The target is cobalt-precorrin-5A hydrolase from Methanosarcinales.

Target sequence: MIVGIGARRGVTKQEVIDAVSVCLSDLNLSLTDVDSFASSVLKADEAGLIEAVAELGKSIQFLPDDVLNETVPESESQAERFGLKGVAEPAALALSIHKKLISKKKVYGRVTIAVAE

Starting minibinder: MEESREELIKKIIRTINFIVNLRNSIVIATRALIKLIRSGKASEEEKERYIRIIRNLIKFYREGRRELIRLLRKLAAQ

Structure prediction before any mutation:
């Protein structure tokens, strides 16, 4: 499964780790179920995000905006008026095999997480 | 404490994957910056943001490479 992740500026390593832990626990998943993390290239200056993924023993791929915009789920048409609707869902879907959300976007403090397969 | 040979090998493989994904992200960020510059519409702030992104990715790439060498030396010493 692919974990799509977004974060506010200045997010800490621990905030990201805690958010991932809560999210996976809520879904009855473990880190062994996670193949990779994904986010926007615009989040690649967040050291806390990269540090967290490294500490979890995983990798993260940063995707360009044009890829993320093409991967918007059909169910988000009502939210299109706000432009790019976040990072977590399109990033998760872009790297997923089946293009299916296991979990829609959820907010965990300053971290946003979606899960796709 | 003491890592088994197999745990050390697993760390090496994870570190390689981390490095590869960071390298790929550097390419993506660089291509995005080039596309932005070619558009003729980029502000100086937008260009500087991508430079910070690339600098941060390079920083973590270099850290990952150092960690890989450290782990390889540890494996070779066993």
């Amino acid at each position: 499964m692919i974990v799509g992740i977004g974060a506010r500026r200045g997010v800490t390593k621990q905030e990201v780790i805690d958010a991932v832990s809560v999210c996976l626990s809520d879904l009855n998943l473990s880190l062994t179920d996670v193949d990779s993390f994904a986010s926007s290239v615009l989040k690649a200056d967040e050291a806390g995000l990269i540090e967290a993924v490294a500490e979890l023993g995983k990798s993260i791929q940063f995707l360009p905006d044009d890829v993320l915009n093409e991967t918007v789920p059909e169910s988000e048409s009502q939210a299109e008026r706000f432009g790019l609707k976040g990072v977590a869902e399109p990033a998760a879907l872009a790297l997923s095999i089946h293009k299916k959300l296991i979990s829609k976007k959820k907010v965990y403090g300053r971290v946003t997480i979606a899960v796709a397969e | 404490m003491e890592e088994s040979r197999e745990e050390l090998i697993k760390k090496i493989i994870r570190t390689i994957n981390f490095i590869v994904n960071l390298r790929n992200s550097i390419v993506i960020a660089t291509r995005a910056l080039i596309k932005l510059i070619r558009s003729g519409k980029a502000s100086e702030e937008e260009k500087e943001r991508y430079i910070r992104i690339i600098r941060n990715l390079i920083k973590f790439y270099r850290e990952g490479r150092r960690e890989l060498i450290r782990l390889l030396r540890k494996l070779a010493a066993q």

All structures and effects here are computed predictions, not experimental measurements.

The first candidate puts glutamine in place of Asn21 on the binder's first helix and tyrosine in place of Phe60 on its second. Asn21 hydrogen-bonds to target Ser59, while Phe60 rests on target Ala47, Ile50 and Glu51. The pair is predicted to weaken binding greatly. Gln21 reaches the target's Ile60 backbone instead, Tyr60 loses Glu51, and binder Asn56 loses its backbone bond to target Ala44. Those losses may matter, but neither mutation can be singled out. The starting design remains the current lead.

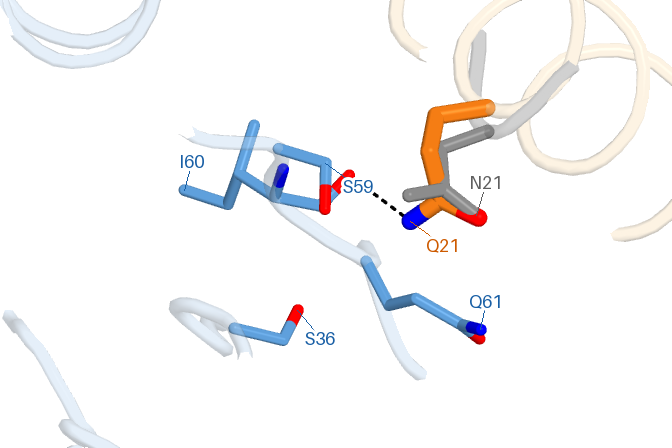
Glutamine in place of Asn21 near target Ser59 and Ile60, with the old side chain gray, the new one orange and target residues blue. These views use one predicted model apiece and draw its polar contacts as dashes; a bond that most other predictions lack is treated as absent in the text.

Next come glutamate in place of Ile28, valine in place of Tyr50 and tryptophan in place of Phe60. Ile28 touches target Val41 and Pro64, Tyr50 touches target Leu42, and Phe60 covers the patch around target Ala47. The predicted call is sharply reduced binding. No reliable pose emerges, though a charge against nonpolar neighbors is a plausible problem.

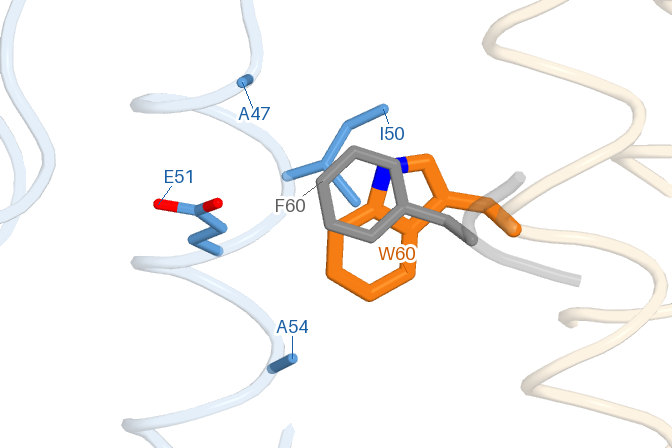
Tryptophan in place of Phe60 near target Ala47, Ile50 and Glu51.

Another candidate has valine in place of Leu22, alanine in place of Ser25 and tyrosine in place of Phe60. On the first helix, Leu22 only grazes target Ile50, and Ser25 hydrogen-bonds to the target's Phe62 backbone. Phe60 still lies by target Ala47. Predicted affinity increases, and this becomes the current lead.

The binder shifts position. Val22 now nestles against target Ile50, Ala25 stays on target Phe62, and Tyr60 hydrogen-bonds to the target's Asp45 backbone. Binder Asn17 gains a bond to the target's Ala54 backbone, while binder Asn21 loses its bond to target Ser59. Since Tyr60 also appeared in a losing candidate, the benefit probably depends on the combination, with smaller side chains perhaps letting the helices settle differently.

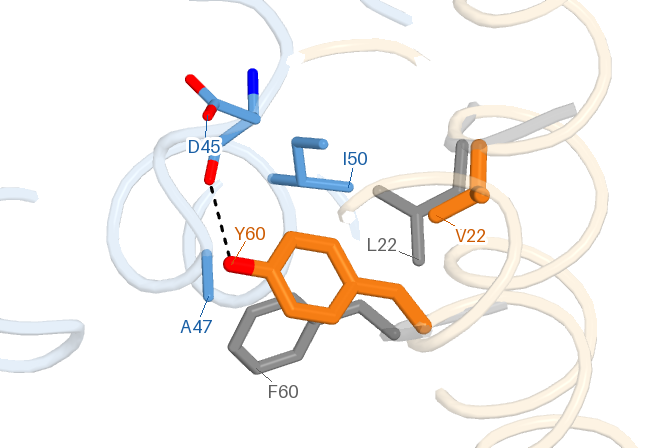
Tyrosine in place of Phe60 and valine in place of Leu22 near target Asp45, Ala47 and Ile50, with the old binder overlaid on the new pose.

On the second helix, methionine goes in place of Ile53, which touches target Leu42 and Asp45, and isoleucine in place of Tyr60, which contacts target Asp45 and Ala47. Relative to the current lead, this is modelled as a far poorer binder, with no dependable pose. Isoleucine lacks tyrosine's ring and hydroxyl, which may contribute.

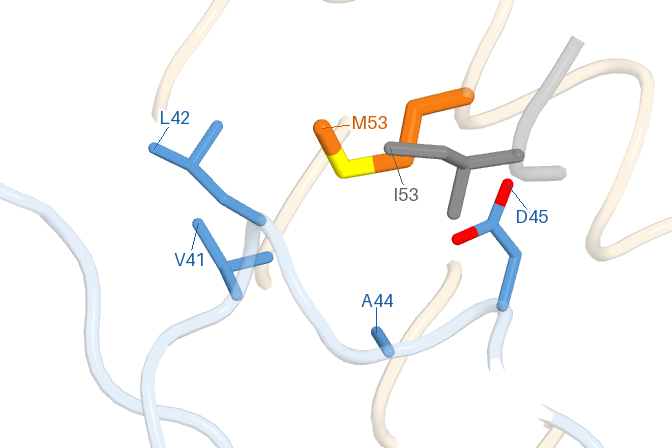
Methionine in place of Ile53 near target Leu42 and Asp45.

Now try tryptophan in place of Phe18, a first-helix residue lying on target Ile50 and Glu51, with valine in place of Ile53, the neighbor of target Leu42 and Asp45. Should the binder carry both, its affinity is expected to fall steeply. Trp18 adds target Ala54, but the shorter Val53 no longer reaches Leu42. The extra ring surface may not repay that lost hydrophobic contact.

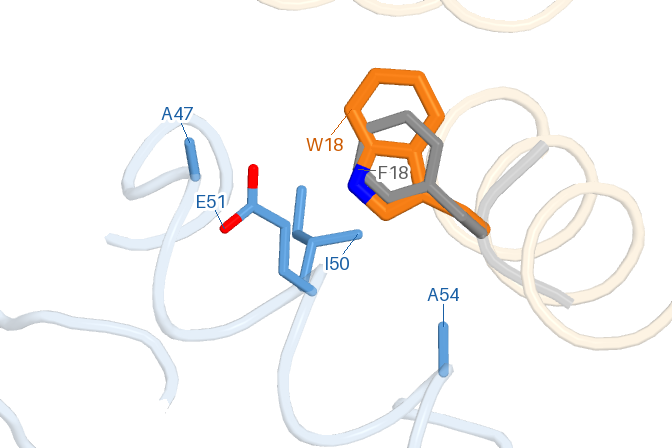
Tryptophan in place of Phe18 near target Ile50, Glu51 and Ala54.

The next mutations are asparagine in place of Phe18, over target Ile50 and Glu51, and lysine in place of Ile28, which in the current lead rests on target Phe62. There is reason to expect much weaker binding. The complex has no convincing arrangement, perhaps because both mutations bring polar groups to hydrophobic contacts.

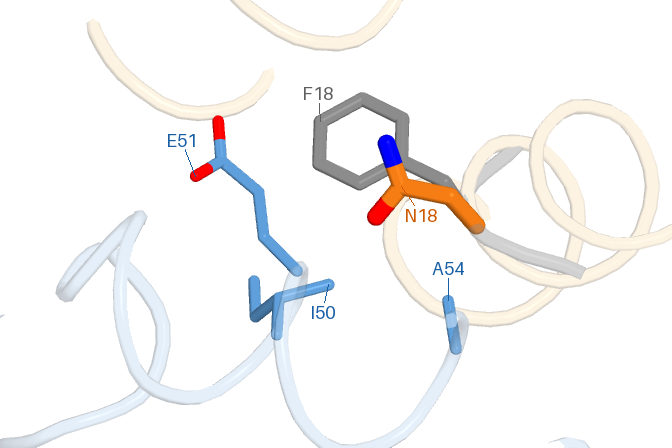
Asparagine in place of Phe18 near target Ile50 and Glu51, overlaid on the lead's pose.

Another candidate combines tyrosine in place of Phe18, alanine in place of Val22 and lysine in place of Tyr60. The first two old residues share target Ile50, and Tyr60 bonds to the target's Asp45 backbone. Together they weaken predicted binding severely. Tyr18 keeps the old contacts, but Ala22 hardly reaches Ile50, and Lys60 retains only target Ala47. Thinner packing and the missing hydrogen bond are likely costs.

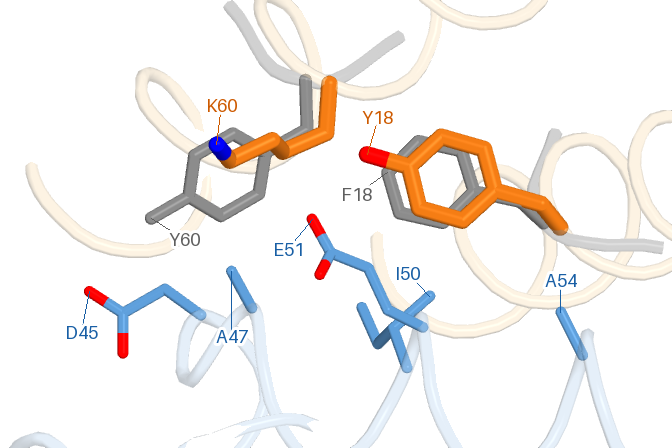
Tyrosine in place of Phe18 and lysine in place of Tyr60 near target Asp45, Ala47, Ile50 and Glu51.

Along the first helix come leucine in place of Arg14, tyrosine in place of Phe18 and alanine in place of Asn21. Arg14 forms a salt bridge with target Glu55, Phe18 covers target Ile50 and Glu51, and Asn21 bonds to the target's Lys58 backbone. The prediction is a large drop in binding, and the pose is uncertain. Leucine and alanine cannot make those polar side-chain links, a possible cause.

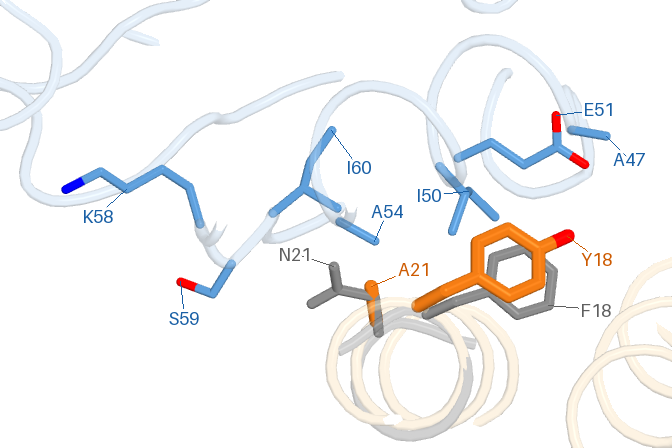
Alanine in place of Asn21 and tyrosine in place of Phe18 near target Ile50, Glu51 and Lys58, overlaid on the lead's pose.

Next are alanine in place of Arg14, leucine in place of Ala25 and methionine in place of Leu57. Arg14 pairs with target Glu55, Ala25 sits on target Phe62, and Leu57, on the second helix, touches target Ala44 and Asp45. Computed affinity decreases greatly against the current lead, and no pose is trustworthy. Leucine may crowd Phe62 just as the salt bridge is removed.

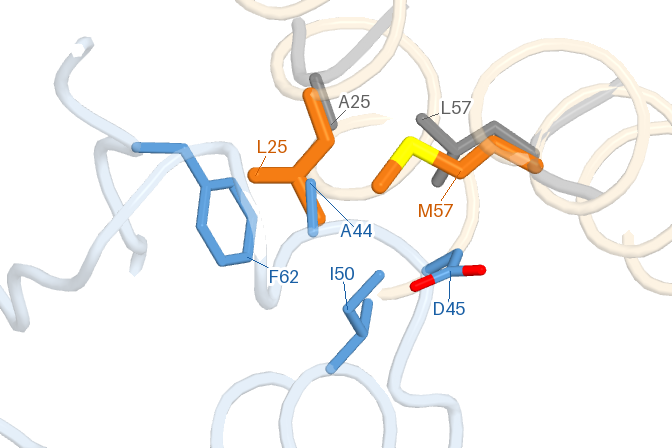
Leucine in place of Ala25 and methionine in place of Leu57 near target Ala44, Asp45 and Phe62, overlaid on the lead's pose.

This candidate places leucine in place of Ala32, tyrosine in place of Arg49 and tryptophan in place of Tyr50. Ala32 brushes target Pro64, Arg49 lies on target Leu42, and Tyr50 touches both Leu42 and Val41 of the target. The result is predicted to be a much poorer binder, without a settled pose. This corner may lack room for so much added bulk.

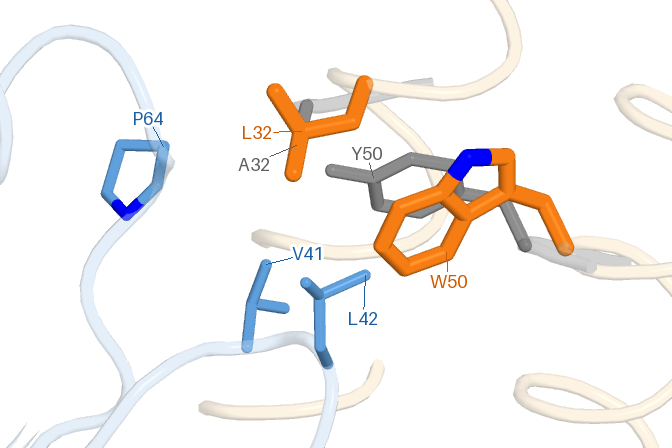
Tryptophan in place of Tyr50 and leucine in place of Ala32 near target Val41, Leu42 and Pro64.

Consider tryptophan in place of Val22, asparagine in place of Arg52 and arginine in place of Ile53. Val22 meets target Ile50, Arg52 skims target Asp45, and Ile53 lies between target Leu42 and Asp45. With these mutations, affinity is expected to plunge. The binder finds no reliable position, possibly because two compact hydrophobic contacts must now accommodate far larger side chains.

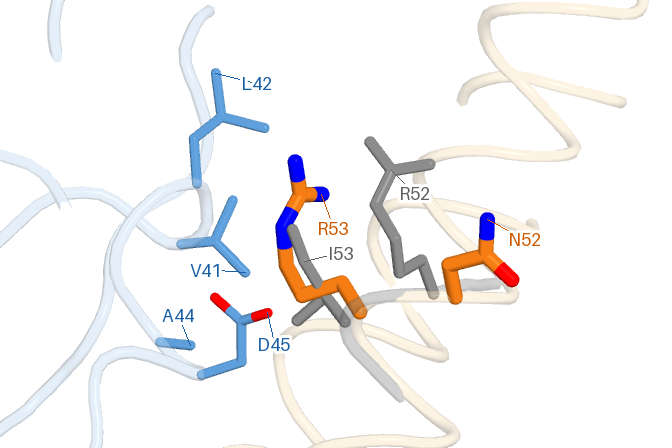
Arginine in place of Ile53 and asparagine in place of Arg52 near target Leu42 and Asp45, overlaid on the lead's pose.

Then comes tyrosine in place of Lys35, the first-helix salt-bridge partner of target Asp66, with phenylalanine in place of Leu57, beside target Ala44 and Asp45. Modelling suggests far weaker binding and yields no credible pose. Either the lost charge pair or a rigid ring against the target's loop could be responsible.

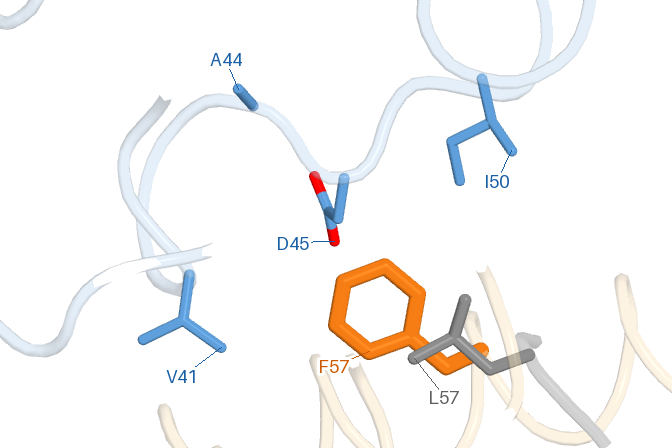
Phenylalanine in place of Leu57 near target Ala44 and Asp45.

Methionine in place of Ile53 returns, now with alanine in place of Tyr60. Both old residues touch target Asp45, with Ile53 also on target Leu42 and Tyr60 on target Ala47. The pair substantially weakens predicted binding. Met53 keeps its neighbors and adds target Val41, but Ala60 makes no lasting contact, and binder Tyr50 slips off Leu42. Losing the tyrosine is a plausible cause, though methionine may share the blame.

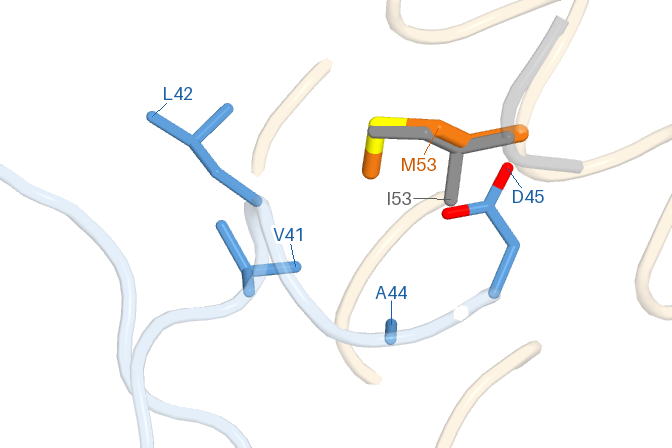
Methionine in place of Ile53 near target Val41, Leu42 and Asp45.

The next candidate has tyrosine in place of Phe18, arginine in place of Glu44 and lysine in place of Tyr60. Phe18 covers target Ile50 and Glu51, binder Glu44 has no regular target partner, and Tyr60 bonds to target Asp45. The computed verdict is heavily reduced binding. Tyr18 adds target Ala54, and Arg44 stays clear of the interface. Lys60 touches target Asp45 and Ala47 without the backbone bond, and binder Asn17 loses its bond to Ala54. Packing alone seems not to replace these hydrogen bonds.

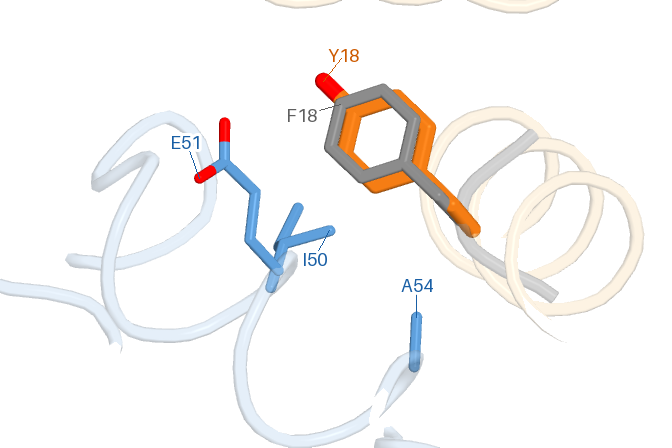
Tyrosine in place of Phe18 near target Ile50, Glu51 and Ala54.

Now come leucine in place of Arg14, aspartate in place of Asn17 and glycine in place of Ile53. These positions hold the salt bridge to target Glu55, the bond to the target's Ala54 backbone and the packing on target Leu42 and Asp45. Predicted affinity decreases sharply, leaving no clear pose. Aspartate cannot donate asparagine's hydrogen bond, and glycine both removes packing and tends to loosen helices, so several causes are possible.

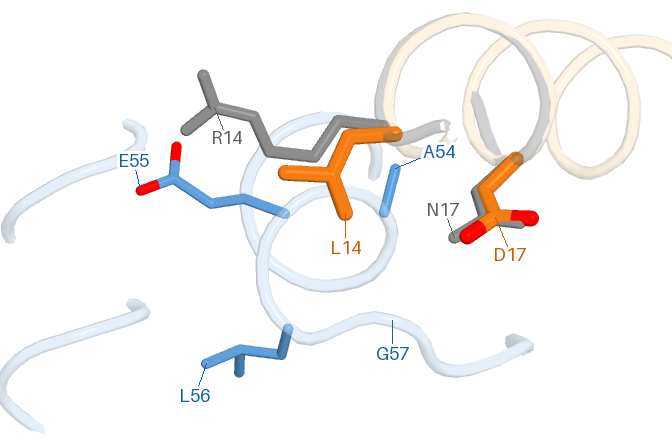
Leucine in place of Arg14 and aspartate in place of Asn17 near target Ala54 and Glu55, overlaid on the lead's pose.

Another candidate pairs glutamine in place of Asn21 with alanine in place of Ile28. Asn21 bonds to the target's Lys58 backbone and touches target Ile60, while Ile28 leans on target Phe62. Relative to the current lead, this is predicted to be a far better binder, and it takes over as the lead.

Gln21 lies on target Ser59 and hydrogen-bonds to the backbone of target Ile60, in a strand. Ala28 only brushes target Val41 and Phe62, while binder Ala32 gains contact with Val41. Trimming position 28 may let the helix sit closer. Gln21 made the same bond in the unsuccessful first candidate, so its surroundings probably matter, and neither mutation earns the credit alone.

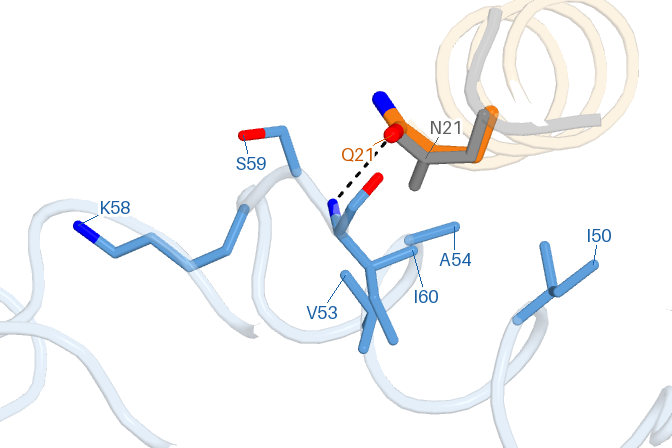
Glutamine in place of Asn21 near target Lys58, Ser59 and Ile60.

Onto this lead go tryptophan in place of Gln21, glutamate in place of Lys35 and arginine in place of Asn56. Gln21 bonds to target Ile60, Lys35 pairs with target Asp66, and Asn56 hydrogen-bonds to target Asp45. Should the binder carry all three, its modelled affinity falls a long way, with no dependable pose. Glutamate would be expected to repel Asp66, and tryptophan may be too bulky beside the strand.

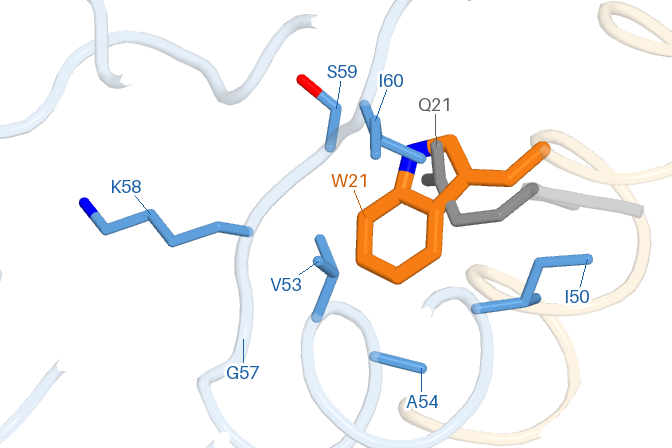
Tryptophan in place of Gln21 near target Ser59 and Ile60.

Next are arginine in place of Ala25, phenylalanine in place of Tyr50 and tyrosine in place of Leu57. The old residues touch target Phe62, target Val41 and Leu42, and target Ala44 and Asp45, respectively. There is reason to expect much weaker binding. The pose is again unresolved, but crowding at positions 25 and 57 would fit the earlier candidates that enlarged them.

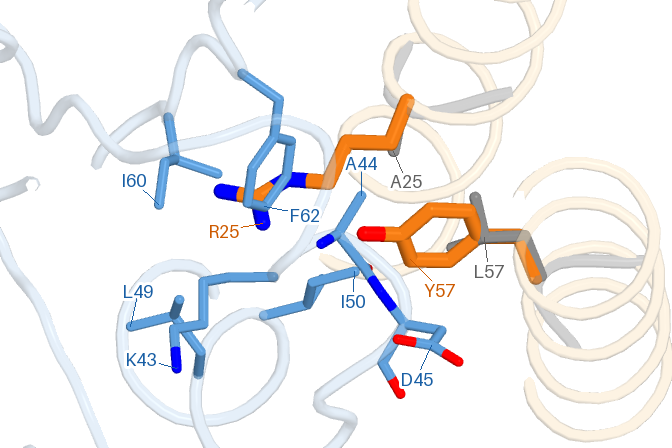
Arginine in place of Ala25 and tyrosine in place of Leu57 near target Ala44, Asp45 and Phe62, overlaid on the lead's pose.

Another candidate has isoleucine in place of Leu8, alanine in place of Leu36 and glutamate in place of Arg49. Neither first-helix leucine makes sustained contact with the target, while Arg49 lies on target Leu42. Predicted binding stays about as it is, and the current lead is kept. Ile8 and Ala36 remain outside the interface, and Glu49 only grazes Leu42, suggesting that this contact is dispensable.

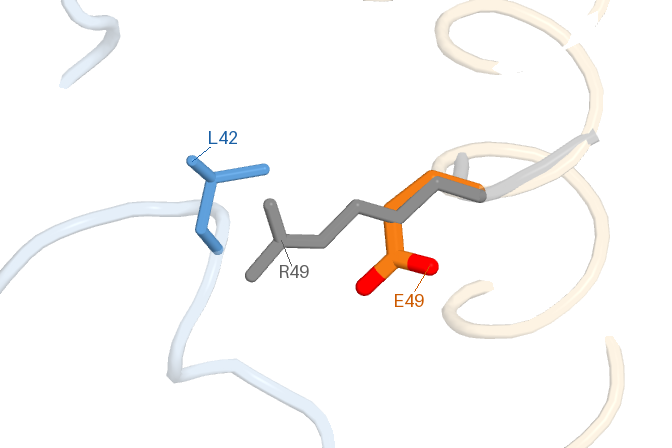
Glutamate in place of Arg49 near target Leu42.

The best design overall carries Gln21, Val22, Ala25, Ala28 and Tyr60. It is predicted to bind far better than the starting minibinder, with a confidently modelled interface.

Final sequence: MEESREELIKKIIRTINFIVQVRNAIVAATRALIKLIRSGKASEEEKERYIRIIRNLIKYYREGRRELIRLLRKLAAQ

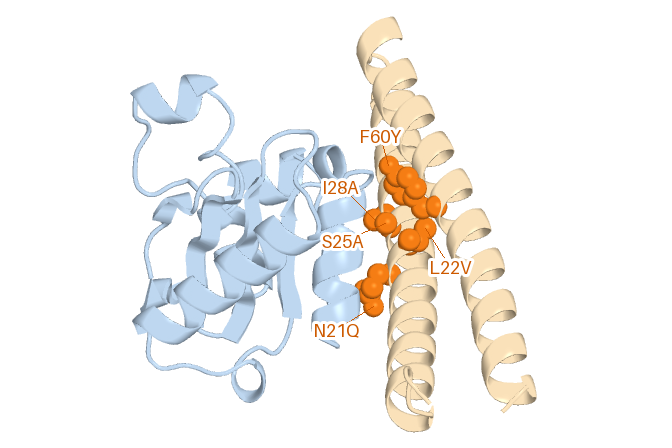
The final complex, with the target pale blue, the binder pale orange and side chains that differ from the start as orange spheres.

For this target, the predictions favor closely fitted hydrophobic packing backed by hydrogen bonds to its backbone. On the binder's first helix, that means Phe18 and Val22 over target Ile50, with small alanines at 25, 28 and 32 facing target Phe62 and Val41. Amides at 17 and 21 bond to the target's backbone at Ala54, Lys58 and Ile60. Arg14 sits by target Glu55, and Lys35 supplies a positive partner for target Asp66.

On the second helix, the predictions favor Tyr50 on target Val41 and Leu42, with medium-sized aliphatic residues at 53 and 57 against target Leu42, Ala44 and Asp45. Asn56 and Tyr60 both hydrogen-bond to Asp45, the tyrosine to its backbone. Binder positions 8, 36 and 49 appear more forgiving.

The predictions disfavor bulk at binder positions 22, 25 and 57, charge at 28, loss of the positive residues at 14 and 35, and replacements for Phe18, Ile53 or Tyr60. Every candidate changes several residues, so these preferences are inferences from combinations, best treated as a set that fits together.